# Substitutions in a nanobody directed at an Mth938-like protein

The target is an Mth938-like domain-containing protein from Gammaproteobacteria.

Target sequence: MQFSKEKNLDTSIRSVESGRILVGEEYISHSLVLNADEIIGRWMGPNADHTSFDQIKYILEKEPDVIIFGTGDKSVIPQRNLVFDLAKKNIGIEVMTSTAAAKTFNILISEGRNPVAIIIID

Starting nanobody, numbered sequentially along the chain: QVQLVESGGGLVQPGGSLRLSCVASGFTSSDYINNWFRQAPGKEREFVAGVYVAFNLIYYADSVKGRFTVSRDDAKNTVYLQMNSLKPEDTGVYYCKRKDFWTGVVLWGQGTQVTVSS

Predicted starting complex, target first:
């Protein structure tokens, strides 16, 4: 009996710790952007409450079905215009702590979804 | 299965009102985006208005702001588009589109015709 629950293990987020994140077998000590296939890059932008659509527009080239924004240890509210600009394109953005974002990201990639996660490491 | 069915279209005079309904049948989550689009003959489908339930946010295209209102009745699994002060330029087929966060399912309705003509 064959199951496909373990898709995309290469970018699975194994832990979120103070000052670093374990992605697959690699510790990373900076904020990052990733999807099911790769670490896309370092996140150089602000937290979700000051992120504009222009700053994440390049992510849309990966054709995400949803964006997960991990905001570190604290809850923040995203800019209204960011949410509107994405929603008009039928792209959801969900904002949560970085630990919750890691768990949500892992669930979505295991289910074959196409999320892009932005994870703040602080 | 899960379906969206639009209703409430029709022929009205300029300045009139219509209320469109978008009824979701089957199971849907409470975390979704529900957008209204319209398409006039010979033109591309254009965004009209929508709601992003997780943020309790409602938003509108500039061309309809102040005239159209989005609302929800969660007990009936229905999203409404109240259209007031209708203009001939509002004529077209109105479509409802919904995307569920957790399942990723995207649904379109089949559309309802709105014609604004004297």
């Amino acid at each position: 009996m064959q199951f496909s629950k373990e898709k995309n293990l290469d970018t699975s987020i194994r832990s979120v710790e103070s000052g670093r994140i374990l992605v697959g077998e690699e510790y990373i000590s900076h904020s990052l952007v990733l999807n099911a296939d790769e670490i896309i890059g370092r996140w150089m932008g602000p937290n979700a409450d000051h992120t504009s659509f222009d700053q994440i527009k390049y992510i849309l080239e990966k054709e995400p079905d949803v964006i997960i924004f991990g905001t570190g240890d604290k809850s923040v509210i995203p800019q209204r215009n960011l949410v509107f600009d994405l929603a008009k394109k039928n792209i959801g953005i969900e904002v949560m702590t970085s630990t919750a974002a890691a768990k949500t990201f892992n669930i979505l990639i295991s289910e074959g979804r196409n999320p892009v996660a932005i994870i703040i490491i602080d | 299965q899960v379906q969206l069915v639009e209703s409430g279209g029709g022929l009205v005079q300029p300045g009139g009102s219509l209320r469109l309904s978008c009824v979701a049948s089957g199971f849907t989550s409470s975390d979704y985006i529900n957008n209204w689009f319209r398409q006039a003959p010979g033109k591309e489908r254009e965004f009209v208005a929508g709601v992003y339930v997780a943020f309790n946010l409602i938003y509108y295209a500039d061309s309809v702001k102040g005239r159209f209102t989005v609302s929800r009745d969660d007990a009936k699994n229905t999203v409404y588009l109240q259209m007031n002060s209708l203009k001939p330029e509002d004529t077209g087929v109105y479509y409802c589109k919904r995307k569920d966060f957790w399942t990723g399912v995207v649904l379109w309705g089949q559309g309802t015709q709105v014609t604004v003509s004297s």

All structures and effects on binding described here are inferred by computation, and none has been measured.

## Design 1: positions 99 and 102

The nanobody takes two CDR3 substitutions, K to R at position 99 and W to F at position 102. K99 lies against target D65 and N90 and hydrogen-bonds to their backbones, while the backbone of W102 bonds to target R113.

The design scores below the starting nanobody, which remains the current lead. R99 forms a salt bridge with target D65 but gives up the backbone bond there, F102 only grazes R113, and binder Y52 loses its hydrogen bond to target E94. These losses may outweigh the salt bridge, though either substitution could be responsible.

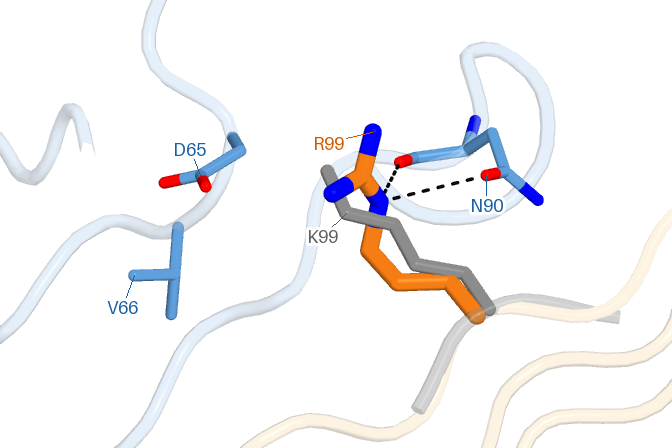
K to R at position 99 beside target D65, V66 and N90, with the old side chain gray, the new one orange and target residues blue. Throughout, dashed lines are the polar contacts of just the one model drawn; the description keeps to bonds found in a majority of the models.

## Design 2: positions 31 and 55

Here we have D to E at position 31 in CDR1 and F to W at position 55 in CDR2. D31 sits near the like charge of target E94, and F55 covers a hydrophobic patch formed by target P78, V83 and I93.

Predicted binding is essentially unchanged, and neither substitution is kept. E31 has no persistent contact. W55 rests on target P78, V83 and V95 and hydrogen-bonds to the I93 backbone, so the patch seems to have room for a larger ring.

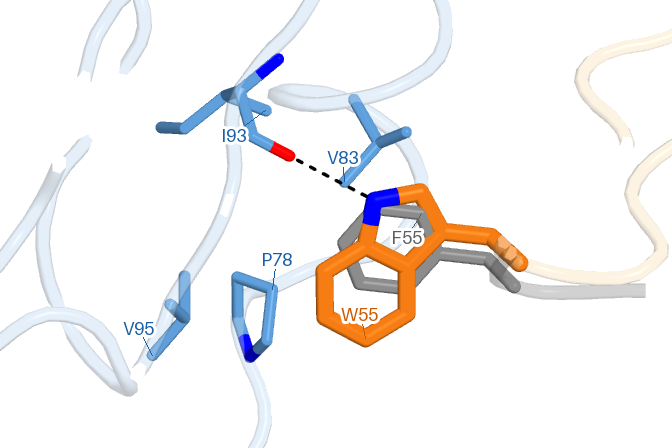
F to W at position 55, with target P78, V83, I93 and V95.

## Design 3: positions 35 and 59

This design pairs N to G at position 35 with Y to F at position 59. N35 hydrogen-bonds to the backbone of target A87, and Y59 leans on F84 and A87 in the same target helix.

Predicted binding is much weaker than for the current lead, and the nanobody cannot be placed reliably. Glycine removes a hydrogen-bonding amide and phenylalanine removes a hydroxyl. Either loss might loosen the hold on the helix.

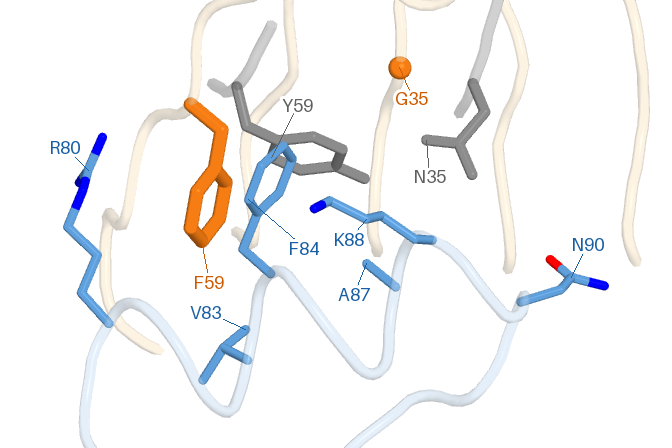
Y to F at position 59 and N to G at position 35, with target R80, V83, F84, A87, K88 and N90.

## Design 4: position 31

A single substitution, D to Y at position 31, replaces the carboxylate near target E94 with a neutral aromatic ring.

Predicted affinity decreases sharply, and no trustworthy binding mode emerges. Removing the like charge is evidently not enough. The rigid ring may fit poorly here, but there are no contacts to confirm that.

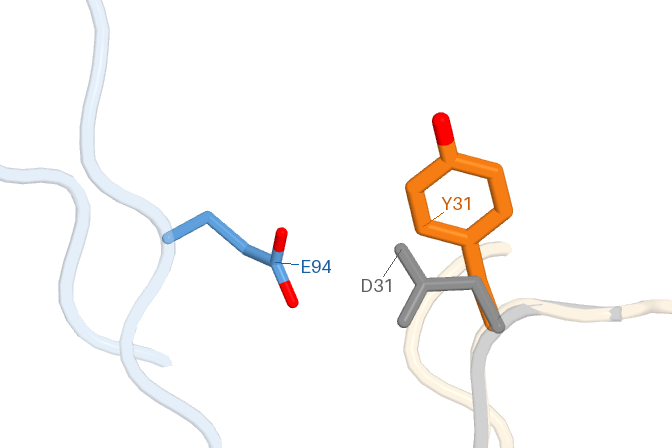
D to Y at position 31 near target E94, with the variant laid onto the earlier design's pose.

## Design 5: position 33

The substitution is I to R at position 33. This CDR1 isoleucine nestles against target A87 and N90, where the helix gives way to a loop.

The result is a far poorer predicted binder, with an uncertain position on the target. A compact hydrophobic side chain probably suits this spot because it can be buried cheaply, whereas arginine needs room and a partner for its charge.

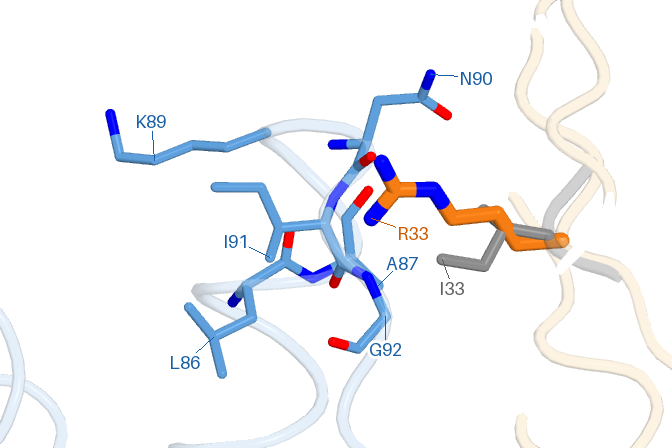
I to R at position 33, overlaid on the earlier pose, with target L86, A87, K89, N90, I91 and G92.

## Design 6: positions 97 and 103

CDR3 receives K to H at position 97 and T to E at position 103. K97 lies along target N90, while T103 makes only glancing contact with target R113.

This design scores far below the current lead and gives no dependable complex. Histidine may lack the reach of lysine, or the added acid may disturb the loop; the two effects cannot be separated.

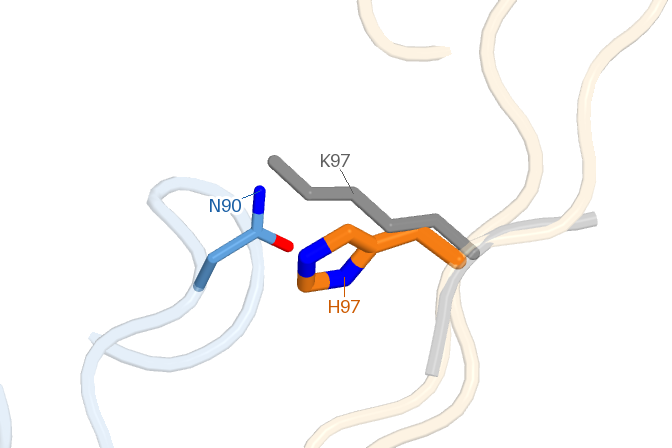
K to H at position 97, with target N90.

## Design 7: positions 35, 52, 55 and 104

The substitutions are N to D at position 35, Y to G at position 52, F to M at position 55 and G to E at position 104. Y52 contacts target V83, A87 and G92 and hydrogen-bonds to E94 and the I93 backbone. N35 bonds to the backbone of target A87, F55 covers the patch around target P78, and G104 brushes target R113.

Predicted binding is greatly reduced, leaving the interface undefined. Deleting the Y52 side chain, which spans the target's helix and strand, is a plausible cause, although any of the others could contribute.

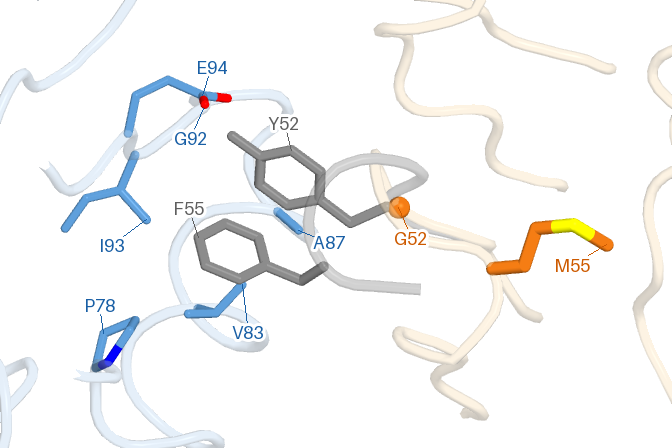
Y to G at position 52 and F to M at position 55, overlaid on the earlier pose, with target P78, V83, A87, G92, I93 and E94.

## Design 8: positions 52 and 102

Two aromatics become charged, through Y to R at position 52 and W to E at position 102. Y52 reaches from target V83 and A87 across to I93 and E94, and W102 bonds through its backbone to target R113.

Predicted affinity decreases steeply, and the nanobody finds no convincing orientation. On paper, the new charges complement target E94 and R113. Any such attraction apparently fails to make up for what is lost, perhaps chiefly the fit of the tyrosine ring.

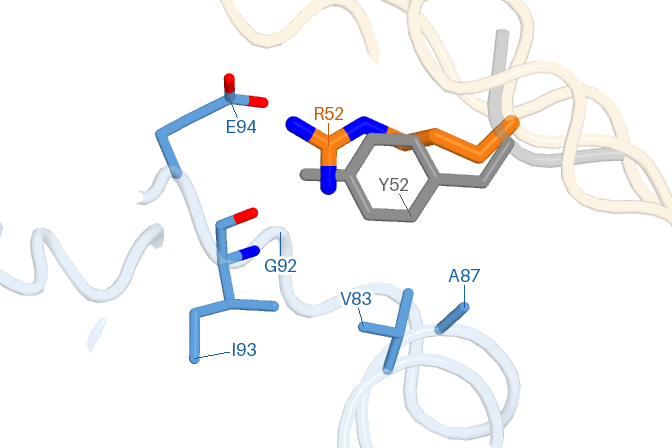
Y to R at position 52, overlaid on the earlier pose, with target V83, A87, G92, I93 and E94.

## Design 9: position 101

The only substitution is F to R at position 101. The phenyl ring sits against target V66, I68 and E94, and the residue's backbone bonds to target R113.

Predicted binding is stronger, and this design becomes the current lead. R101 trades those contacts for a salt bridge with target E94. Binder D31 is no longer close to that acid, Y52 loses its bond to it, and K99 stops resting against target N90. A positive partner for E94 appears to be worth more than the hydrophobic contact it replaces.

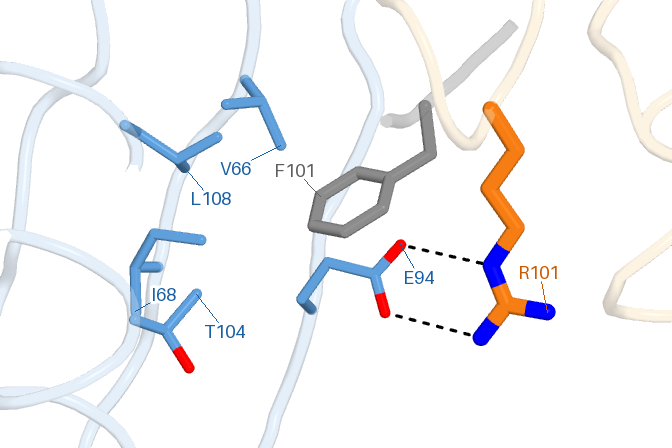
F to R at position 101, with target V66, I68, E94, T104 and L108.

## Design 10: positions 55 and 99

With R101 in place, the design adds F to Y at position 55 and K to R at position 99. F55 touches target P78, V83 and I93, while K99 bonds to the backbones of target D65 and N90.

It scores above the current lead, and both substitutions carry forward. Y55 preserves the ring contacts and adds a hydrogen bond to the target I93 backbone. R99 lies against target D65 and N90, keeping the backbone bond only to N90. Binder I33 and N35 also gain contacts with the target loop around N90, suggesting a closer fit overall. Neither substitution can take sole credit.

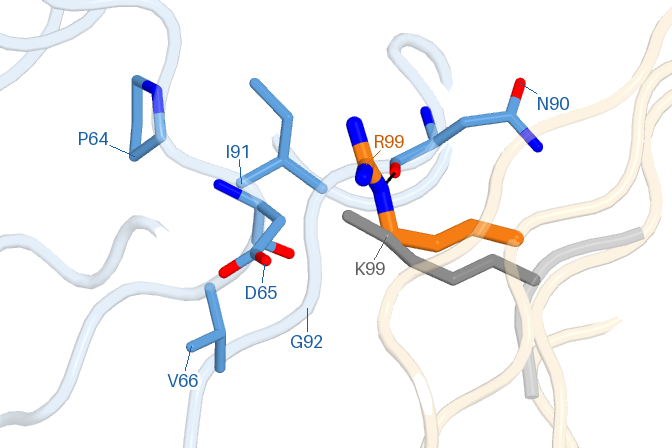
K to R at position 99, with target P64, D65, V66, N90, I91 and G92.

## Design 11: positions 57 and 99

Next come L to I at position 57 and R to K at position 99. L57 touches target F84, and R99 contacts target D65 and N90.

Predicted binding is reduced, so the current lead stands. I57 still meets F84 and K99 recovers its bond to the D65 backbone, but binder K97 and T103 lose their backbone bonds to target N90 and R113, respectively. Arginine may help seat CDR3 in this background, although the branching of I57 could also matter.

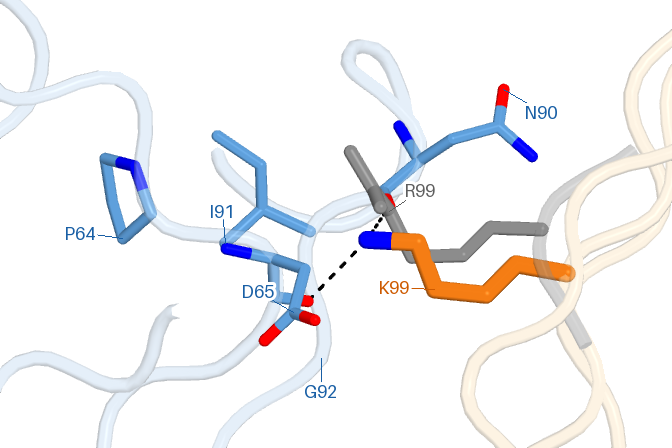
R to K at position 99, with target P64, D65, N90, I91 and G92.

## Design 12: positions 35 and 52

This design combines N to Y at position 35 with Y to K at position 52. N35 now hydrogen-bonds to target N90 and the backbones of A87 and K88. Y52 contacts target V83, A87 and G92 and bonds to the I93 backbone.

It is a much poorer predicted binder, and the nanobody shifts on the target. K52 forms a salt bridge with target E94 but retains only V83 among its old partners, while Y35 holds only A87. Binder I33 moves from target A87 and N90 to F84. The new charge pair probably cannot repay the disrupted fit at the helix end.

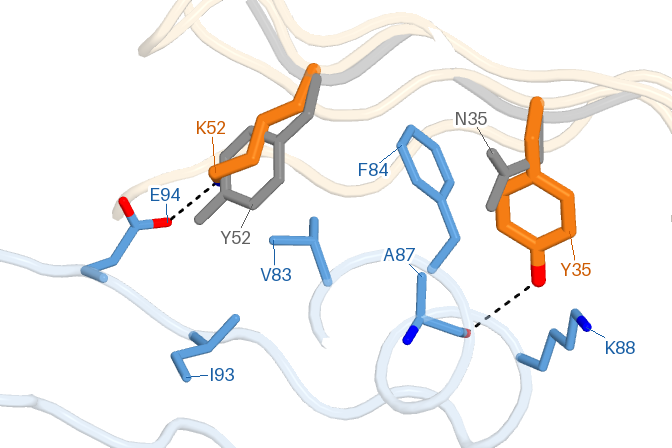
Y to K at position 52 and N to Y at position 35, with the old binder laid onto the new pose beside target V83, F84, A87, K88, I93 and E94.

## Design 13: positions 52 and 59

CDR2 takes Y to F at position 52 and Y to I at position 59. Y52 links the target helix to the I93 backbone, and Y59 rests on target A87 and K88.

Predicted binding is far weaker, with no reliable arrangement of the two proteins. Phenylalanine lacks the hydroxyl for the I93 bond, and isoleucine offers the helix less surface than a ring. Either could account for the drop.

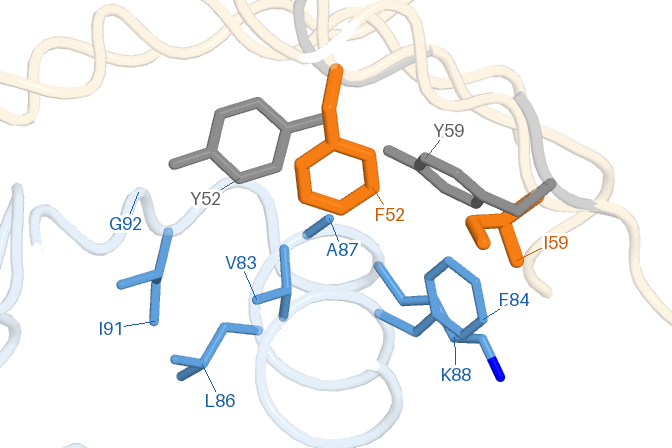
Y to F at position 52 and Y to I at position 59, overlaid on the earlier pose, with target V83, F84, L86, A87, K88, I91 and G92.

## Design 14: positions 33 and 52

Here I to Q at position 33 accompanies Y to F at position 52. I33 fits against target A87, N90 and I91, while Y52 shares A87 and bonds to the target I93 backbone.

The design scores far below the current lead, and its binding mode is unresolved. F52 is common to this design and the previous one, which hints that the hydroxyl matters. A polar glutamine in the I33 site could be just as damaging, however.

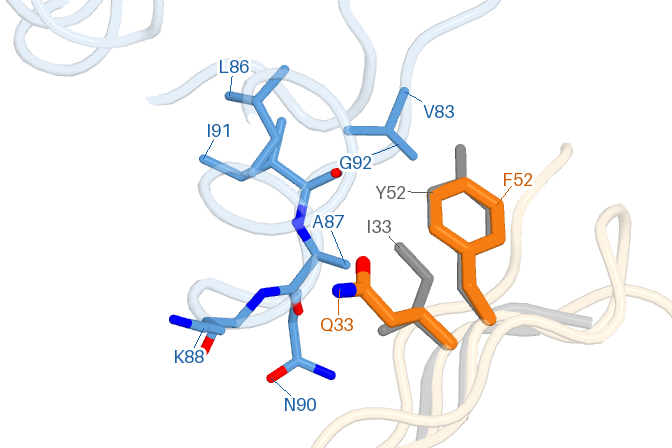
Y to F at position 52 and I to Q at position 33, overlaid on the earlier pose, with target V83, L86, A87, K88, N90, I91 and G92.

## Design 15: positions 55, 59, 97 and 104

The design carries Y to L at position 55, Y to D at position 59, K to Y at position 97 and G to K at position 104. Y55 covers target P78, V83 and I93, and Y59 meets target A87 and K88. K97 holds target N90, while G104 skims target D65 and R113.

Predicted affinity decreases greatly, and the complex is too uncertain to read contacts from. Losing both CDR2 rings probably costs hydrophobic contact, but the CDR3 substitutions may share the blame.

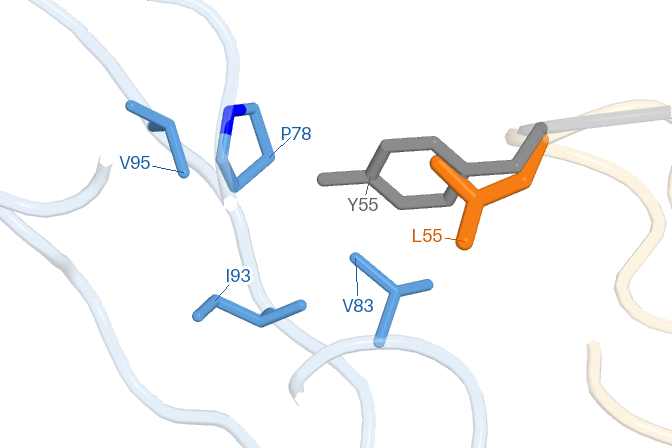
Y to L at position 55, overlaid on the earlier pose, with target P78, V83, I93 and V95.

## Design 16: positions 97 and 98

Two neighbors change, K to R at position 97 and R to M at position 98. K97 lies against target N90 and bonds to it through its own backbone, whereas R98 scarcely reaches N90.

Predicted binding is much reduced, and the nanobody has no well-defined placement. The broader guanidinium may crowd N90, or R98 may be needed to shape CDR3. The contacts do not settle the question.

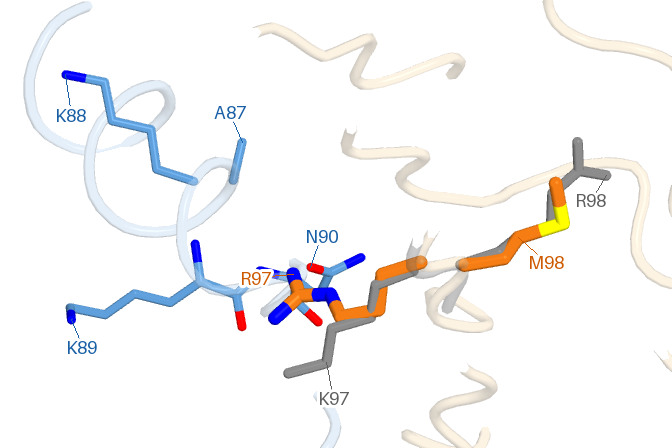
K to R at position 97 and R to M at position 98, overlaid on the earlier pose, with target A87, K88, K89 and N90.

## Design 17: positions 52, 59, 98 and 104

This set comprises Y to D at position 52, Y to L at position 59, R to N at position 98 and G to R at position 104. Both tyrosines contact the target helix around A87. R98 lightly touches target N90, as G104 does target D65 and R113.

The result is a far poorer predicted binder without a credible docking geometry. Aspartate at 52 would remove the ring and put negative charge near target E94, a likely penalty that is not isolated here.

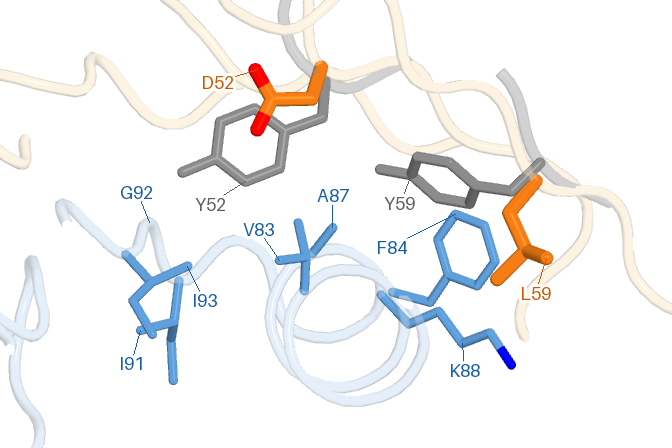
Y to D at position 52 and Y to L at position 59, overlaid on the earlier pose, with target V83, F84, A87, K88, I91, G92 and I93.

## Design 18: positions 102 and 105

CDR3 takes W to A at position 102 and V to I at position 105. W102 bonds to target R113 through its backbone, and V105 has no lasting target contact.

Predicted affinity increases, making this the current lead. A102 keeps the backbone bond, so that interaction does not require the indole, and I105 still has no regular partner on the target. The contacts do not explain the gain, which might reflect the loop's own conformation.

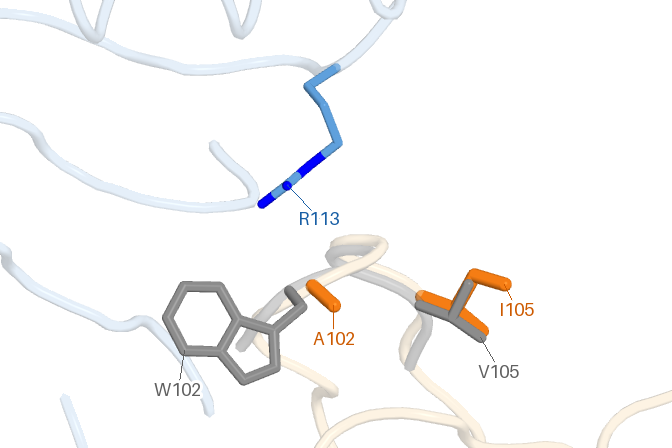
W to A at position 102 and V to I at position 105, with target R113.

## Design 19: positions 30, 31, 53 and 106

The substitutions are S to N at position 30, D to R at position 31, V to T at position 53 and V to L at position 106. V106 just brushes target N90, and the other three have no consistent contact in the current lead.

Predicted binding is improved, and all four are kept. L106 now rests against N90, while N30, R31 and T53 remain without steady partners. Binder R101 gains packing against target E94, though it also comes near the like charge of target R113. Leucine's longer reach may help, as may reversing a negative charge that once lay near E94, but neither is tested alone.

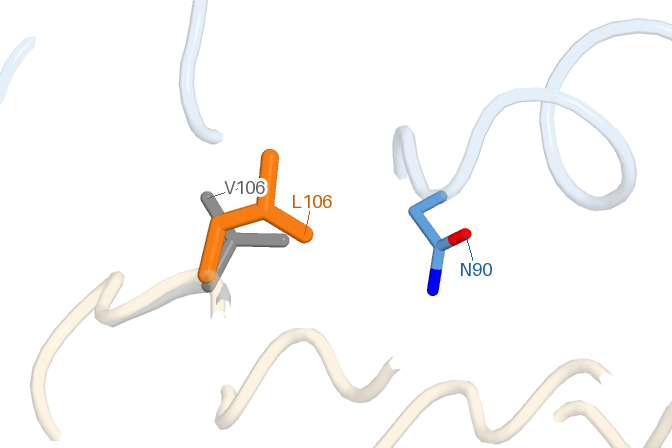
V to L at position 106, with target N90.

## The resulting nanobody

Design 19 is the best overall. Its predicted binding is far stronger than that of the starting nanobody, and its interface is modelled with confidence. It differs from the start by carrying N30, R31, T53, Y55, R99, R101, A102, I105 and L106.

Final sequence: QVQLVESGGGLVQPGGSLRLSCVASGFTSNRYINNWFRQAPGKEREFVAGVYTAYNLIYYADSVKGRFTVSRDDAKNTVYLQMNSLKPEDTGVYYCKRRDRATGILLWGQGTQVTVSS

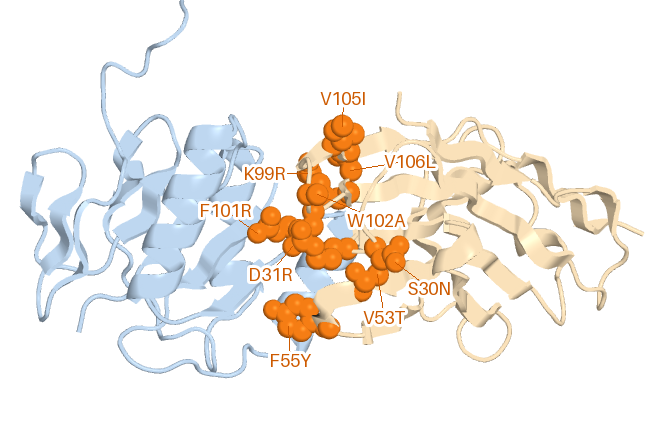
The whole final complex, with the target pale blue, the binder pale orange and side chains that differ from the start as orange spheres.

## What this target wants from a binder

The predictions favor an aromatic surface over the target helix around V83 to K88 and the neighboring strand. Binder Y52 and Y55 combine ring contacts with hydrogen bonds to the target I93 backbone, while Y59 and framework F47 cover the helix. At the helix end, the preferred binder residues are a compact hydrophobic I33 and a small hydrogen-bonding N35. They surround target N90 together with binder K97, R99 and L106.

In CDR3, the clearest preference is for arginine at position 101 to pair with target E94, the only gain traced to a single substitution. Binder residues 101 to 103 engage target R113 through their backbone, and alanine suffices at 102.

The predictions argue directly against arginine at binder position 33 and tyrosine at 31. They also disfavor replacing N35, Y52, Y59 or K97, although that evidence comes from combined substitutions. A new salt bridge seems worthwhile only when it leaves the fit around the target's helix end and strand intact.